# Reading a Minibinder's Interface with a DUF302 Domain-Containing Protein

The target is a DUF302 domain-containing protein from Candidatus Thorarchaeota.

Target sequence: MSFEDTVKRVEALSEEEGFTVLLIRAMHGMFKKKLGIDDYPKRTLILACSADLAKKAMDVSADMSLLMPCSFVVSEEDGKVIVSHSSIMKMGVELGFAPEGPMKPVIEETGERVHKVWDRL

Starting minibinder sequence: SDEALRAFLRQTASRVLSKMANPARGGIDEALYRRVLKKLSPEGRRLVRRFVDAARSGEADPATRREAFQEALDQLTPDWFEIAKDLVEERVLH

The predicted pose of the binder on its target:
Amino acid sequence: MSFEDTVKRVEALSEEEGFTVLLIRAMHGMFKKKLGIDDYPKRTLILACSADLAKKAMDVSADMSLLMPCSFVVSEEDGKVIVSHSSIMKMGVELGFAPEGPMKPVIEETGERVHKVWDRL
Amino acid sequence: SDEALRAFLRQTASRVLSKMANPARGGIDEALYRRVLKKLSPEGRRLVRRFVDAARSGEADPATRREAFQEALDQLTPDWFEIAKDLVEERVLH
């Protein structure tokens, strides 16, 4: 599956699982346009948000907004397409933005939705 | 991907340090400060504590406060990277 087809698939699956895709940003294109760099490897950010999960996280700790929105990253390395993801809900707890106990159900619900996207790639 | 995560963490660390010692919020965000402090390396704790103490006292000159901010930022970023790097999942597609 091509880099471009992978970006489209991540977008479609995210929307199917109830995320709103806020921005798709080809960083290699921005670096070419803004900095004149022609050979940066393909890397696209897909910024996605679920309003209900974001609100639940911010109700636990408003500081969770400093990590939002979550993203998938699609990159091309050595002829291979790689999809990367990190849980901002887990990160918030592990970096000290929010208390673990109250965040646990938010982490679990977010993880379930992301896993449905992740497993269908 | 390590490079992107480090850049994200540095930007976030800058915003967090500014929030910890924000005059518009009446000084120090004690809950954020304490939670973040507990996650850091010994050196990270020392430098962030020094930065917050300088902000609390109000006696440090602006250059001293800027230096303390920069030193804290430079250590907070790698401390956070060591924690966060294990939270990144990758999948190679065919």

Everything below, structures and outcomes alike, is computed by a structural model: likely, but not verified by any measurement.

## 1. V16->L / W80->F

Take the starting design as the reference, meaning the best design so far. Does the V16->L / W80->F variant gain or lose affinity for the target? Neither; predicted affinity is about unchanged, and the reference stays as it was.

V16, on the binder's first helix, packs against target F97, and L16 does the same. W80, on the fourth helix, lies against target L95 and F97, and F80 keeps both contacts. The likely reason for the tie is that each change swaps one hydrophobic side chain for another, and F80 stays aromatic.

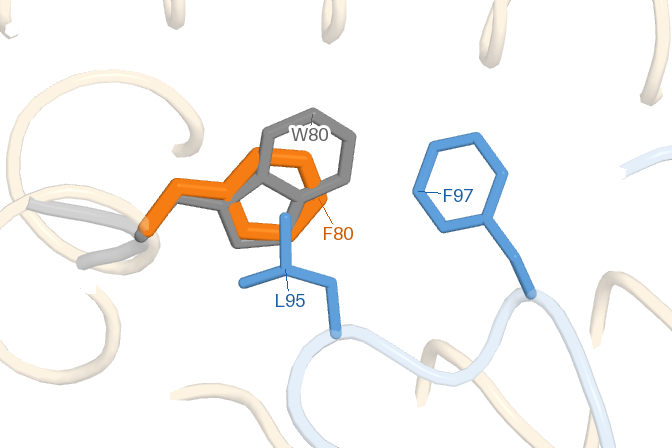
W80->F beside target L95 and F97, with the old side chain in gray, the new one in orange and the target's residues in blue. These views use one predicted model apiece and draw its polar contacts as dashes; the text goes by what most predictions agree on, which may be fewer bonds.

## 2. T12->I / R91->M

How would you label the T12->I / R91->M variant with respect to predicted binding: gain, loss, or neutral? Loss, and a large one. The reference is kept.

T12 sits on the first helix against target F97. R91 is on the binder's edge strand, where its backbone pairs with target V83 and its side chain hydrogen-bonds to the backbone of W118 while lying against that residue. The model finds no dependable arrangement for the variant, so its new contacts can't be read. One plausible factor is that methionine has no charged, hydrogen-bonding group to replace arginine's, though the two changes aren't separated here.

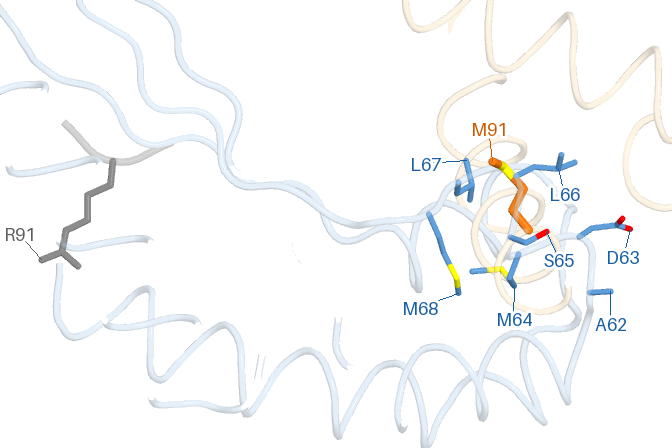
R91->M laid onto the earlier design's pose, with target residues A62 to M68 drawn.

## 3. R35->F / I83->W / E89->K / R91->N

Suppose your supervisor asks you to check this one: is the R35->F / I83->W / E89->K / R91->N version predicted to be a better binder than the reference? No, it's a much poorer one, and none of its changes is carried forward.

R35, on the second helix, forms a salt bridge with target D63 and hydrogen-bonds to the backbone of G96 and F97. I83 packs on E94 and L95 from the fourth helix. E89 and R91 both pair with the target through their backbones and touch W118. With four changes and no trustworthy pose, blame can't be assigned, but phenylalanine can't form R35's salt bridge, which probably hurts.

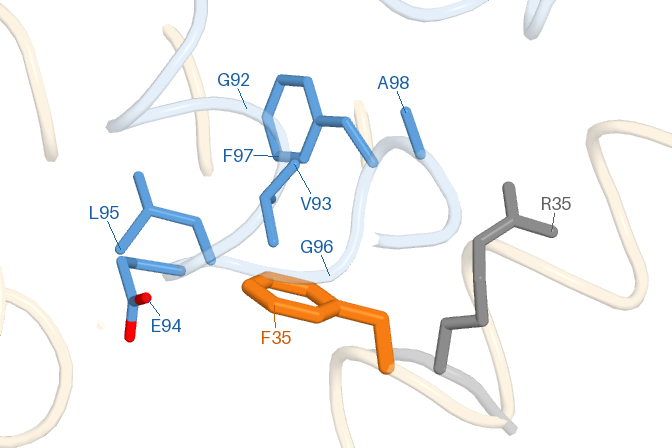
R35->F laid onto the earlier design's pose, near target G92 to A98.

## 4. L9->R / R15->Y / E90->M / L93->M

Does the L9->R / R15->Y / E90->M / L93->M variant gain or lose affinity? It is predicted to lose affinity, heavily, so the reference stands.

On the first helix, L9 lightly touches target M91 and L95, and R15 grazes L66. E90, on the edge strand, packs on I82 and S84. L93, in the loop after it, sits among T6, V83 and L121 and pairs with V81 through its backbone. The variant's placement on the target is too uncertain to interpret. Arginine at position 9 would bring a charge towards hydrophobic M91 and L95, a possible contributor among four.

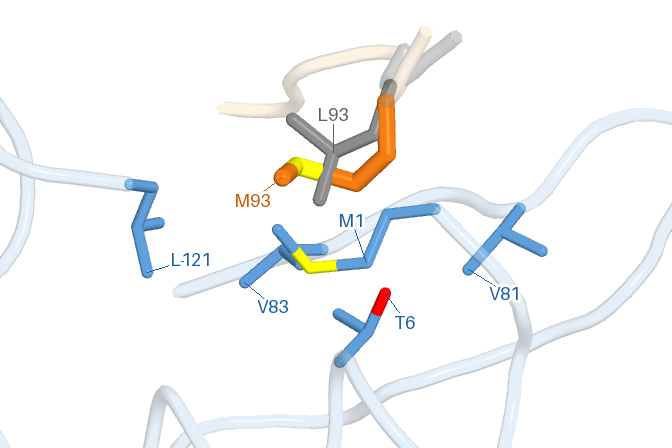
L93->M near target M1, T6, V81, V83 and L121.

## 5. T12->V / D74->E

Gain, loss, or neutral: which label fits the T12->V / D74->E variant for predicted binding? Gain. It becomes the new reference, so both changes are carried forward.

T12 touches only F97 on the target; V12 reaches both L67 and F97. D74, on the fourth helix, has no steady contact with the target, and neither does E74, which keeps the negative charge. The likelier source of the gain is therefore position 12, where a hydrophobic side chain suits hydrophobic neighbors better than a polar one. The pair was not split, however, so this remains an inference.

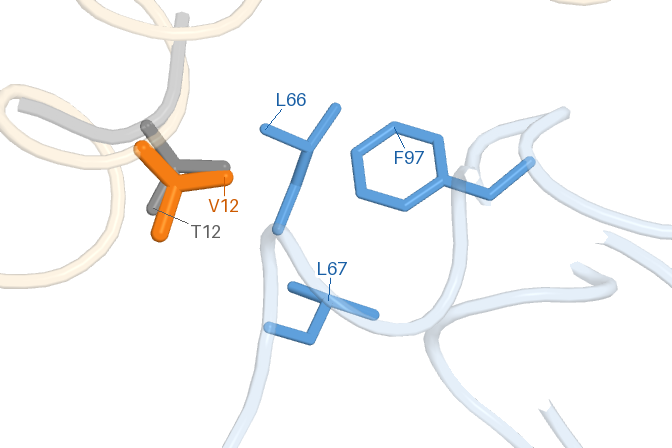
T12->V beside target L66, L67 and F97.

## 6. K19->Y / R35->P / K39->A / I83->V

A careful colleague wants a second opinion: is the K19->Y / R35->P / K39->A / I83->V version expected to bind better than the reference? No, far worse, and the reference is unchanged.

This time the new contacts are readable. K19, at the end of the first helix, and R35 each hold a salt bridge with target D63; Y19 and P35 have none. P35 also loses the hydrogen bonds to the backbone of G96 and F97. A39 keeps L95 but gives up E94 and G96, while V83 still packs on E94 and L95. Losing both positive partners of D63 is a reasonable explanation, though the four changes came together.

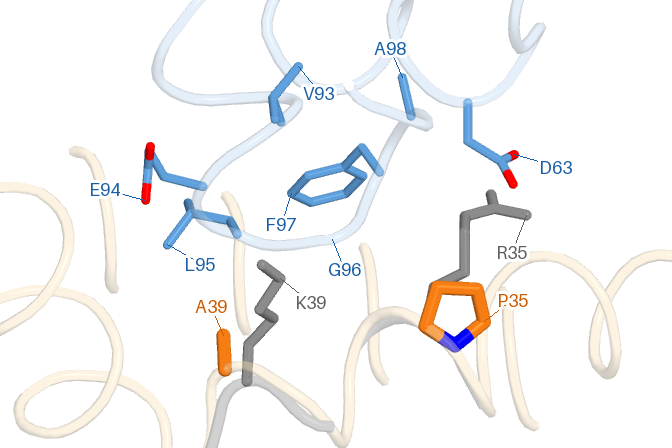
R35->P and K39->A near target D63 and V93 to A98.

## 7. L87->E / V92->I

Does the L87->E / V92->I variant gain or lose affinity for the target? It loses affinity by a wide margin, according to the model, and is set aside.

L87, near the end of the fourth helix, packs on target K90, M91 and E94. V92, on the edge strand, packs on K80. No reliable pose emerges for the variant. Glutamate places a negative charge where a hydrophobic side chain had been, close to the target's own E94, and that may be the problem; V92->I is a milder change in chemistry, but it was not tested alone.

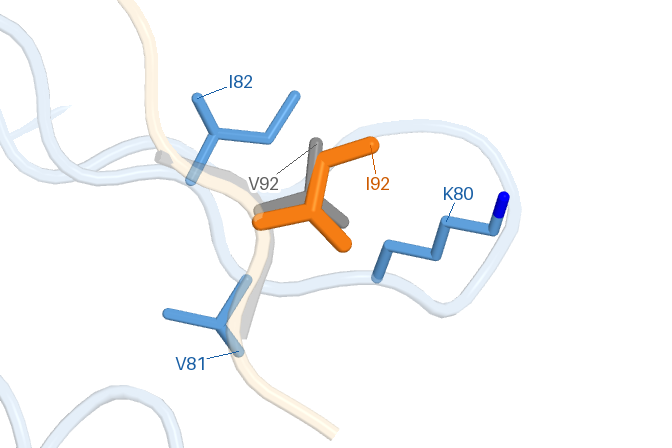
V92->I near target K80, V81 and I82.

## 8. I83->L / E90->I

Label the I83->L / E90->I variant: is its predicted binding a gain, a loss, or neutral? Loss, a plain one rather than a collapse. The reference remains.

I83 packs on target E94 and L95, whereas L83 keeps only L95. E90 packs on I82 and S84; I90 merely brushes I82, V83, S84 and W118. Elsewhere, V36 on the second helix no longer packs on F97. The looser contacts at both changed positions fit the result, without showing which matters more.

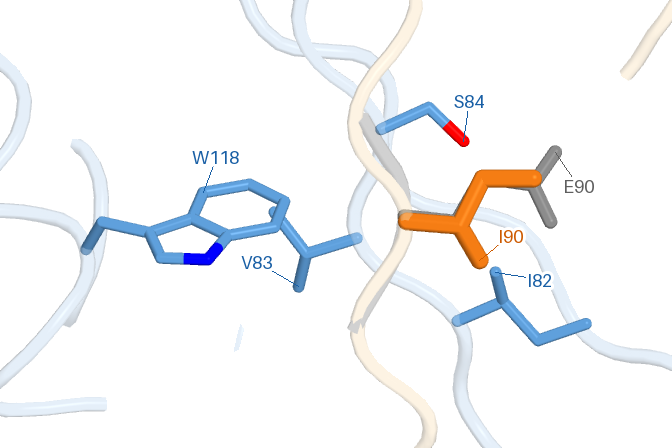
E90->I near target I82, V83, S84 and W118.

## 9. S1->Q / R91->L

You're asked to check whether the S1->Q / R91->L version is a better predicted binder than the reference. Is it? No, it's a far poorer one, and neither change is kept.

S1, at the binder's start, only grazes target R43. R91 does much more, with backbone pairing to V83 and a side-chain hydrogen bond to the backbone of W118. The model can't place the variant with confidence. Since S1 contributes so little contact, suspicion falls on R91: leucine is hydrophobic and can't make arginine's hydrogen bond.

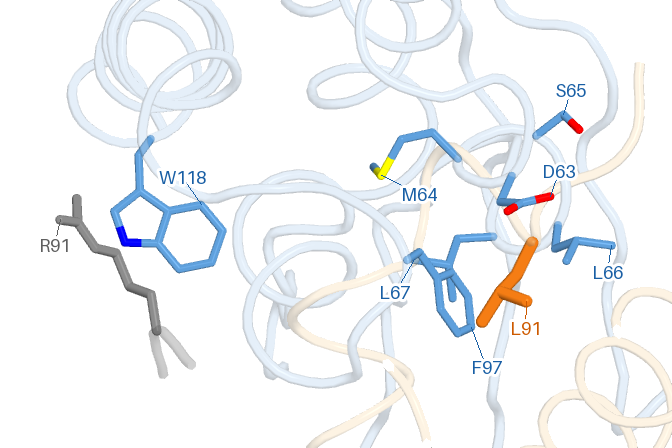
R91->L laid onto the earlier design's pose, near target D63 to L67, F97 and W118.

## 10. R15->Q / E89->R

Does the R15->Q / E89->R variant gain or lose affinity? Neither; it is predicted to be about level with the reference, which stays in place.

R15's side chain hydrogen-bonds to the backbone of target L66, while Q15 only brushes that residue. At position 89 the charge reverses, yet R89 still pairs with H85 through its backbone and still packs on W118. Those preserved contacts may explain why the reversal is tolerated. Small gains and losses elsewhere don't point to a clear winner.

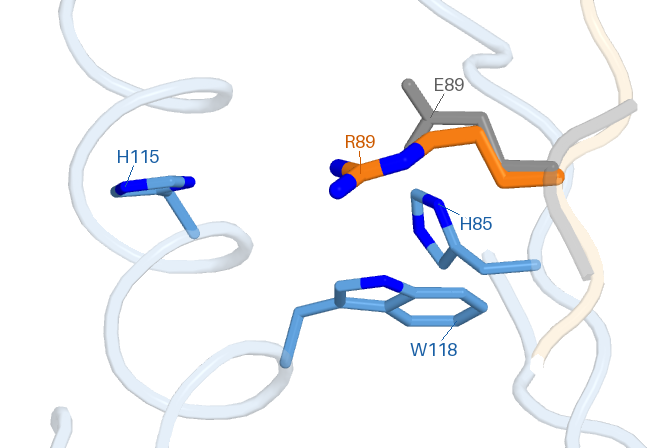
E89->R near target H85, H115 and W118.

## 11. R35->Y / W80->L / I83->T / R91->F

Gain, loss, or neutral for predicted binding: how do you label the R35->Y / W80->L / I83->T / R91->F variant? Loss, and a severe one. The reference carries on.

The reference has R35 bridging target D63, W80 on L95 and F97, I83 on E94 and L95, and R91 bonded to V83 and W118. All four positions change at once, and the modelled complex no longer settles. Neither Y35 nor F91 carries arginine's positive charge, a likely handicap beside D63 in particular, but the individual shares can't be separated.

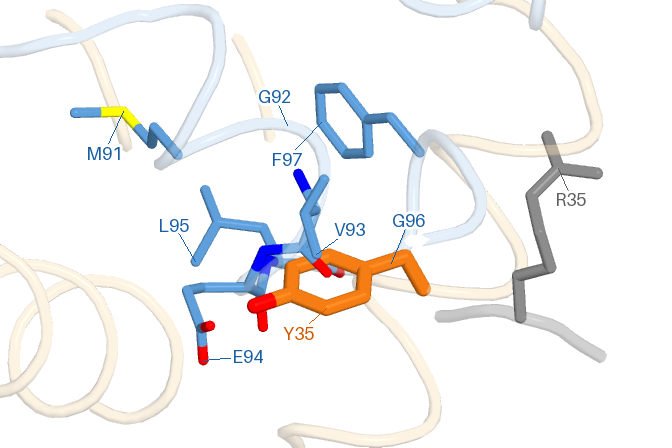
R35->Y laid onto the earlier design's pose, near target M91 to F97.

## 12. V12->L / L93->I

Your supervisor has another one for you: is the V12->L / L93->I version a better predicted binder than the reference? No, they're on par, so V12 and L93 stay.

L12 keeps target L67 and F97 and adds L66. I93 packs on M1, V81, V83 and L121, and still pairs with V81 through its backbone, but it leaves T6. Meanwhile R15 loses its hydrogen bond to the backbone of L66, and V36 leaves F97. Both changes preserve hydrophobic character, which probably accounts for the even result.

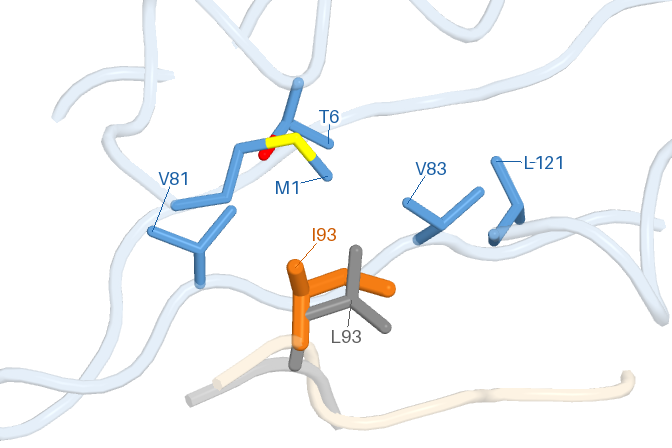
L93->I near target M1, T6, V81, V83 and L121.

## 13. L9->F / E90->L / R91->P / L93->Y

Does the L9->F / E90->L / R91->P / L93->Y variant gain or lose affinity for the target? It is predicted to lose a great deal, and the reference holds.

Three of these positions lie on or just after the edge strand: E90 against target I82 and S84, R91 paired with V83, and L93 paired with V81. L9 only grazes M91 and L95. The variant yields no pose worth reading. Proline is generally a poor fit for a strand that pairs through its backbone, so R91->P is a fair suspect, though not an isolated one.

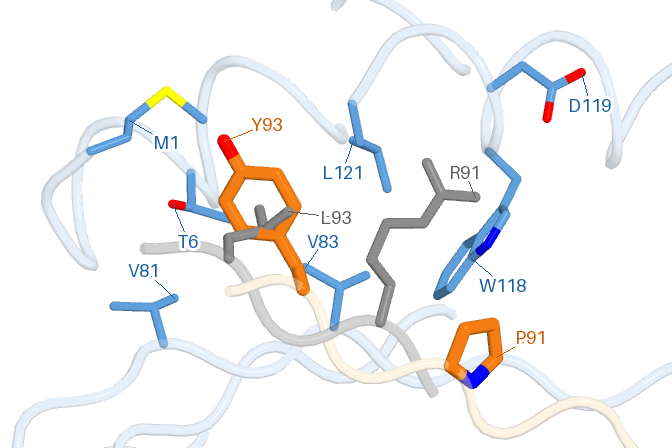
L93->Y and R91->P near target M1, T6, V81, V83, W118, D119 and L121.

## 14. W80->F / A84->V

Which label suits the W80->F / A84->V variant in predicted binding: gain, loss, or neutral? Gain. It becomes the new reference, with F80 and V84 carried forward.

Both positions are on the fourth helix. F80 keeps target L95 but lets go of F97, where W80 had touched both. A84 barely meets M91; V84 packs on M91 and L95. The larger hydrophobic side chain at 84 may well drive the gain, especially as W80->F was also part of an earlier variant that only tied. Still, neither change was tried alone.

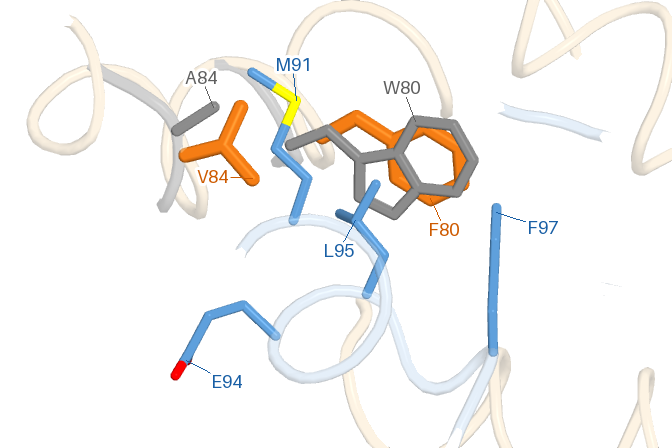
W80->F and A84->V near target M91, E94, L95 and F97.

## 15. V16->K / V36->M

Here's one to check for a colleague: is the V16->K / V36->M version predicted to outperform the reference? No, it's a much poorer binder in the model, and V16 and V36 are retained.

K16 still packs on target F97 and gains a hydrogen bond to the backbone of G96. M36 moves from F97 to L95. But R35 loses both its salt bridge with D63 and its own hydrogen bond to the backbone of G96. The new lysine's contacts evidently don't make up for that disruption, whichever change causes it.

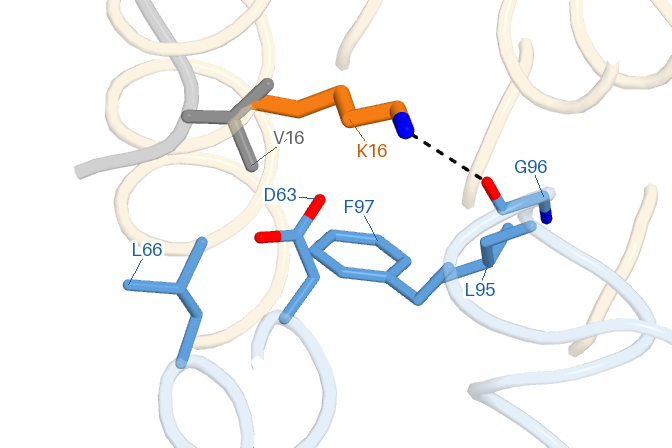
V16->K near target D63, L66, L95, G96 and F97.

## 16. L32->H / R35->L

Does the L32->H / R35->L variant gain or lose affinity? It is predicted to lose affinity, plainly though not drastically. The reference stays.

L32, on the second helix, packs on target D63. H32 adds a hydrogen bond to D63 and another to the backbone of F97. L35, however, keeps only G96, without R35's salt bridge or hydrogen bonds, and K19's salt bridge with D63 goes too. The likely lesson is that a histidine hydrogen bond doesn't replace two salt bridges to the same aspartate.

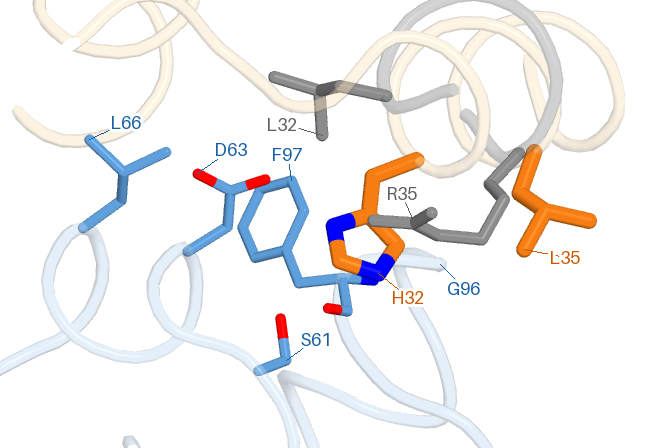
L32->H and R35->L near target S61, D63, L66, G96 and F97.

## 17. S1->H / R34->G / R35->P / E90->D

Gain, loss, or neutral: what is the predicted binding label for the S1->H / R34->G / R35->P / E90->D variant? Loss, by a wide margin, leaving the reference untouched.

S1 grazes target R43, and R34 has no steady contact. R35 holds D63 and the backbone of G96 and F97, while E90 packs on I82 and S84 and hydrogen-bonds to S84. The variant's pose is unreliable. Glycine and proline both tend to weaken helices, so the adjacent changes at 34 and 35 may disturb the second helix, but the cause isn't isolated.

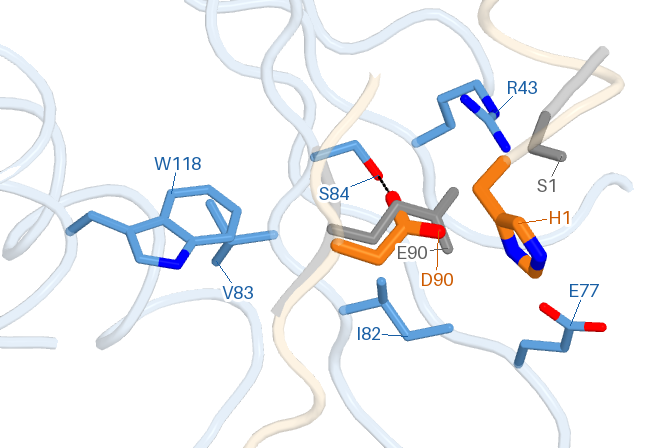
E90->D and S1->H near target R43, E77, I82, V83, S84 and W118.

## 18. S1->W / R35->Q / L87->E / V88->Y

Your supervisor wants to know whether the S1->W / R35->Q / L87->E / V88->Y version is a better predicted binder than the reference. Is it? No, it's far poorer, and all four changes are dropped.

S1 and V88 have only light contact with the target, near R43 and near H85 and S86. R35 and L87 matter more in the reference: one bridges D63, the other packs on K90 and M91. The model offers no firm placement for the variant. Glutamine lacks the positive charge that pairs with D63, one plausible cost among several.

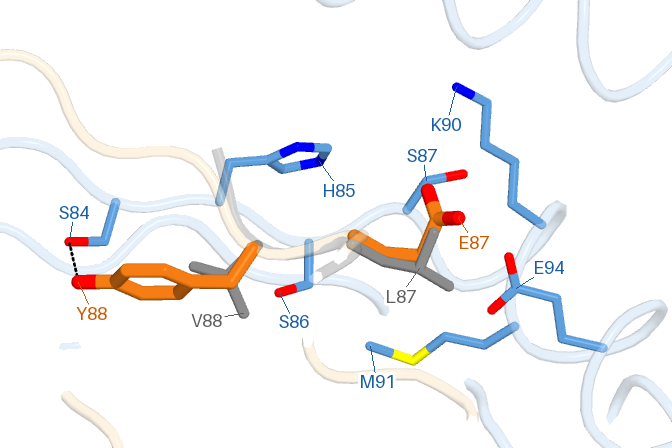
L87->E and V88->Y near target S84 to S87, K90, M91 and E94.

## 19. A4->L / D86->P / L93->I / H94->N

Does the A4->L / D86->P / L93->I / H94->N variant gain or lose affinity for the target? It is predicted to gain affinity, and it replaces the reference with all four changes.

A4, on the first helix, barely touches target R43, whereas L4 packs on it. I93 gathers M1, V81, V83 and L121 while keeping its backbone pairing with V81. N94 pairs with M1 through its backbone, where H94 only brushed it. Position 86 has no steady contact before or after. Broader contact near the binder's two ends fits the gain, but no single change can claim it.

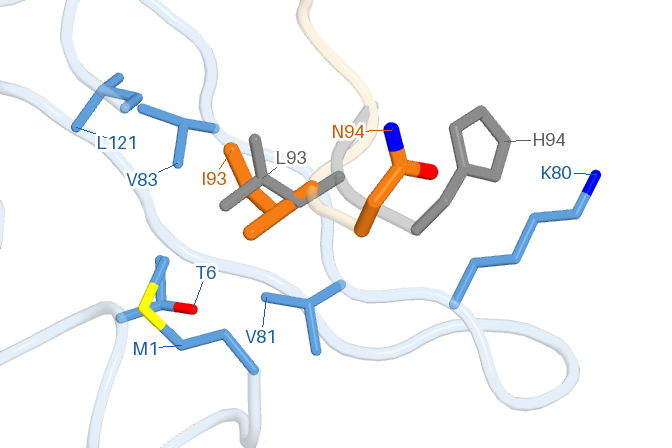
L93->I and H94->N near target M1, T6, K80, V81, V83 and L121.

## The best design

This last variant is the overall best, predicted to bind far better than the starting design. It carries A4->L, T12->V, D74->E, W80->F, A84->V, D86->P, L93->I and H94->N.

Final minibinder sequence: SDELLRAFLRQVASRVLSKMANPARGGIDEALYRRVLKKLSPEGRRLVRRFVDAARSGEADPATRREAFQEALEQLTPDFFEIVKPLVEERVIN

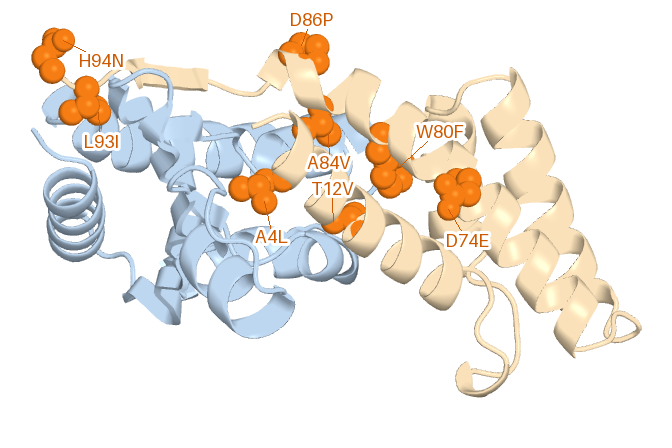
The whole final complex, with the target in pale blue, the binder in pale orange, and the side chains that differ from the start as orange spheres.

## What this target wants from a binder

The predictions favor hydrophobic side chains where the binder's helices meet target L67, M91, L95 and F97. Valine serves at 12, 16 and 84, phenylalanine at 80, and isoleucine at 83. Leucine at 12 or 16 appears only in variants that tie, while lysine at 16 and glutamate at 87 appear only in heavy losses, always with other changes.

Around target D63, they favor positive charge: K19 and R35 both form salt bridges. Every variant that replaces R35 is predicted to do worse, whether the newcomer is aromatic, hydrophobic, proline or glutamine, though never as a lone change.

On the edge strand, they favor keeping R91, which joins backbone pairing to a side-chain bond with W118's backbone. All five replacements sit in heavily losing variants, the most telling being the one paired only with a change at lightly placed S1. E90 is also best left alone on this evidence, while E89 tolerates arginine. In the loop after the strand, isoleucine at 93 suits the hydrophobic surroundings of V81, V83 and L121.

What to avoid, then, is charge in the hydrophobic patches, loss of the positive partners of D63, and proline at 35 or 91.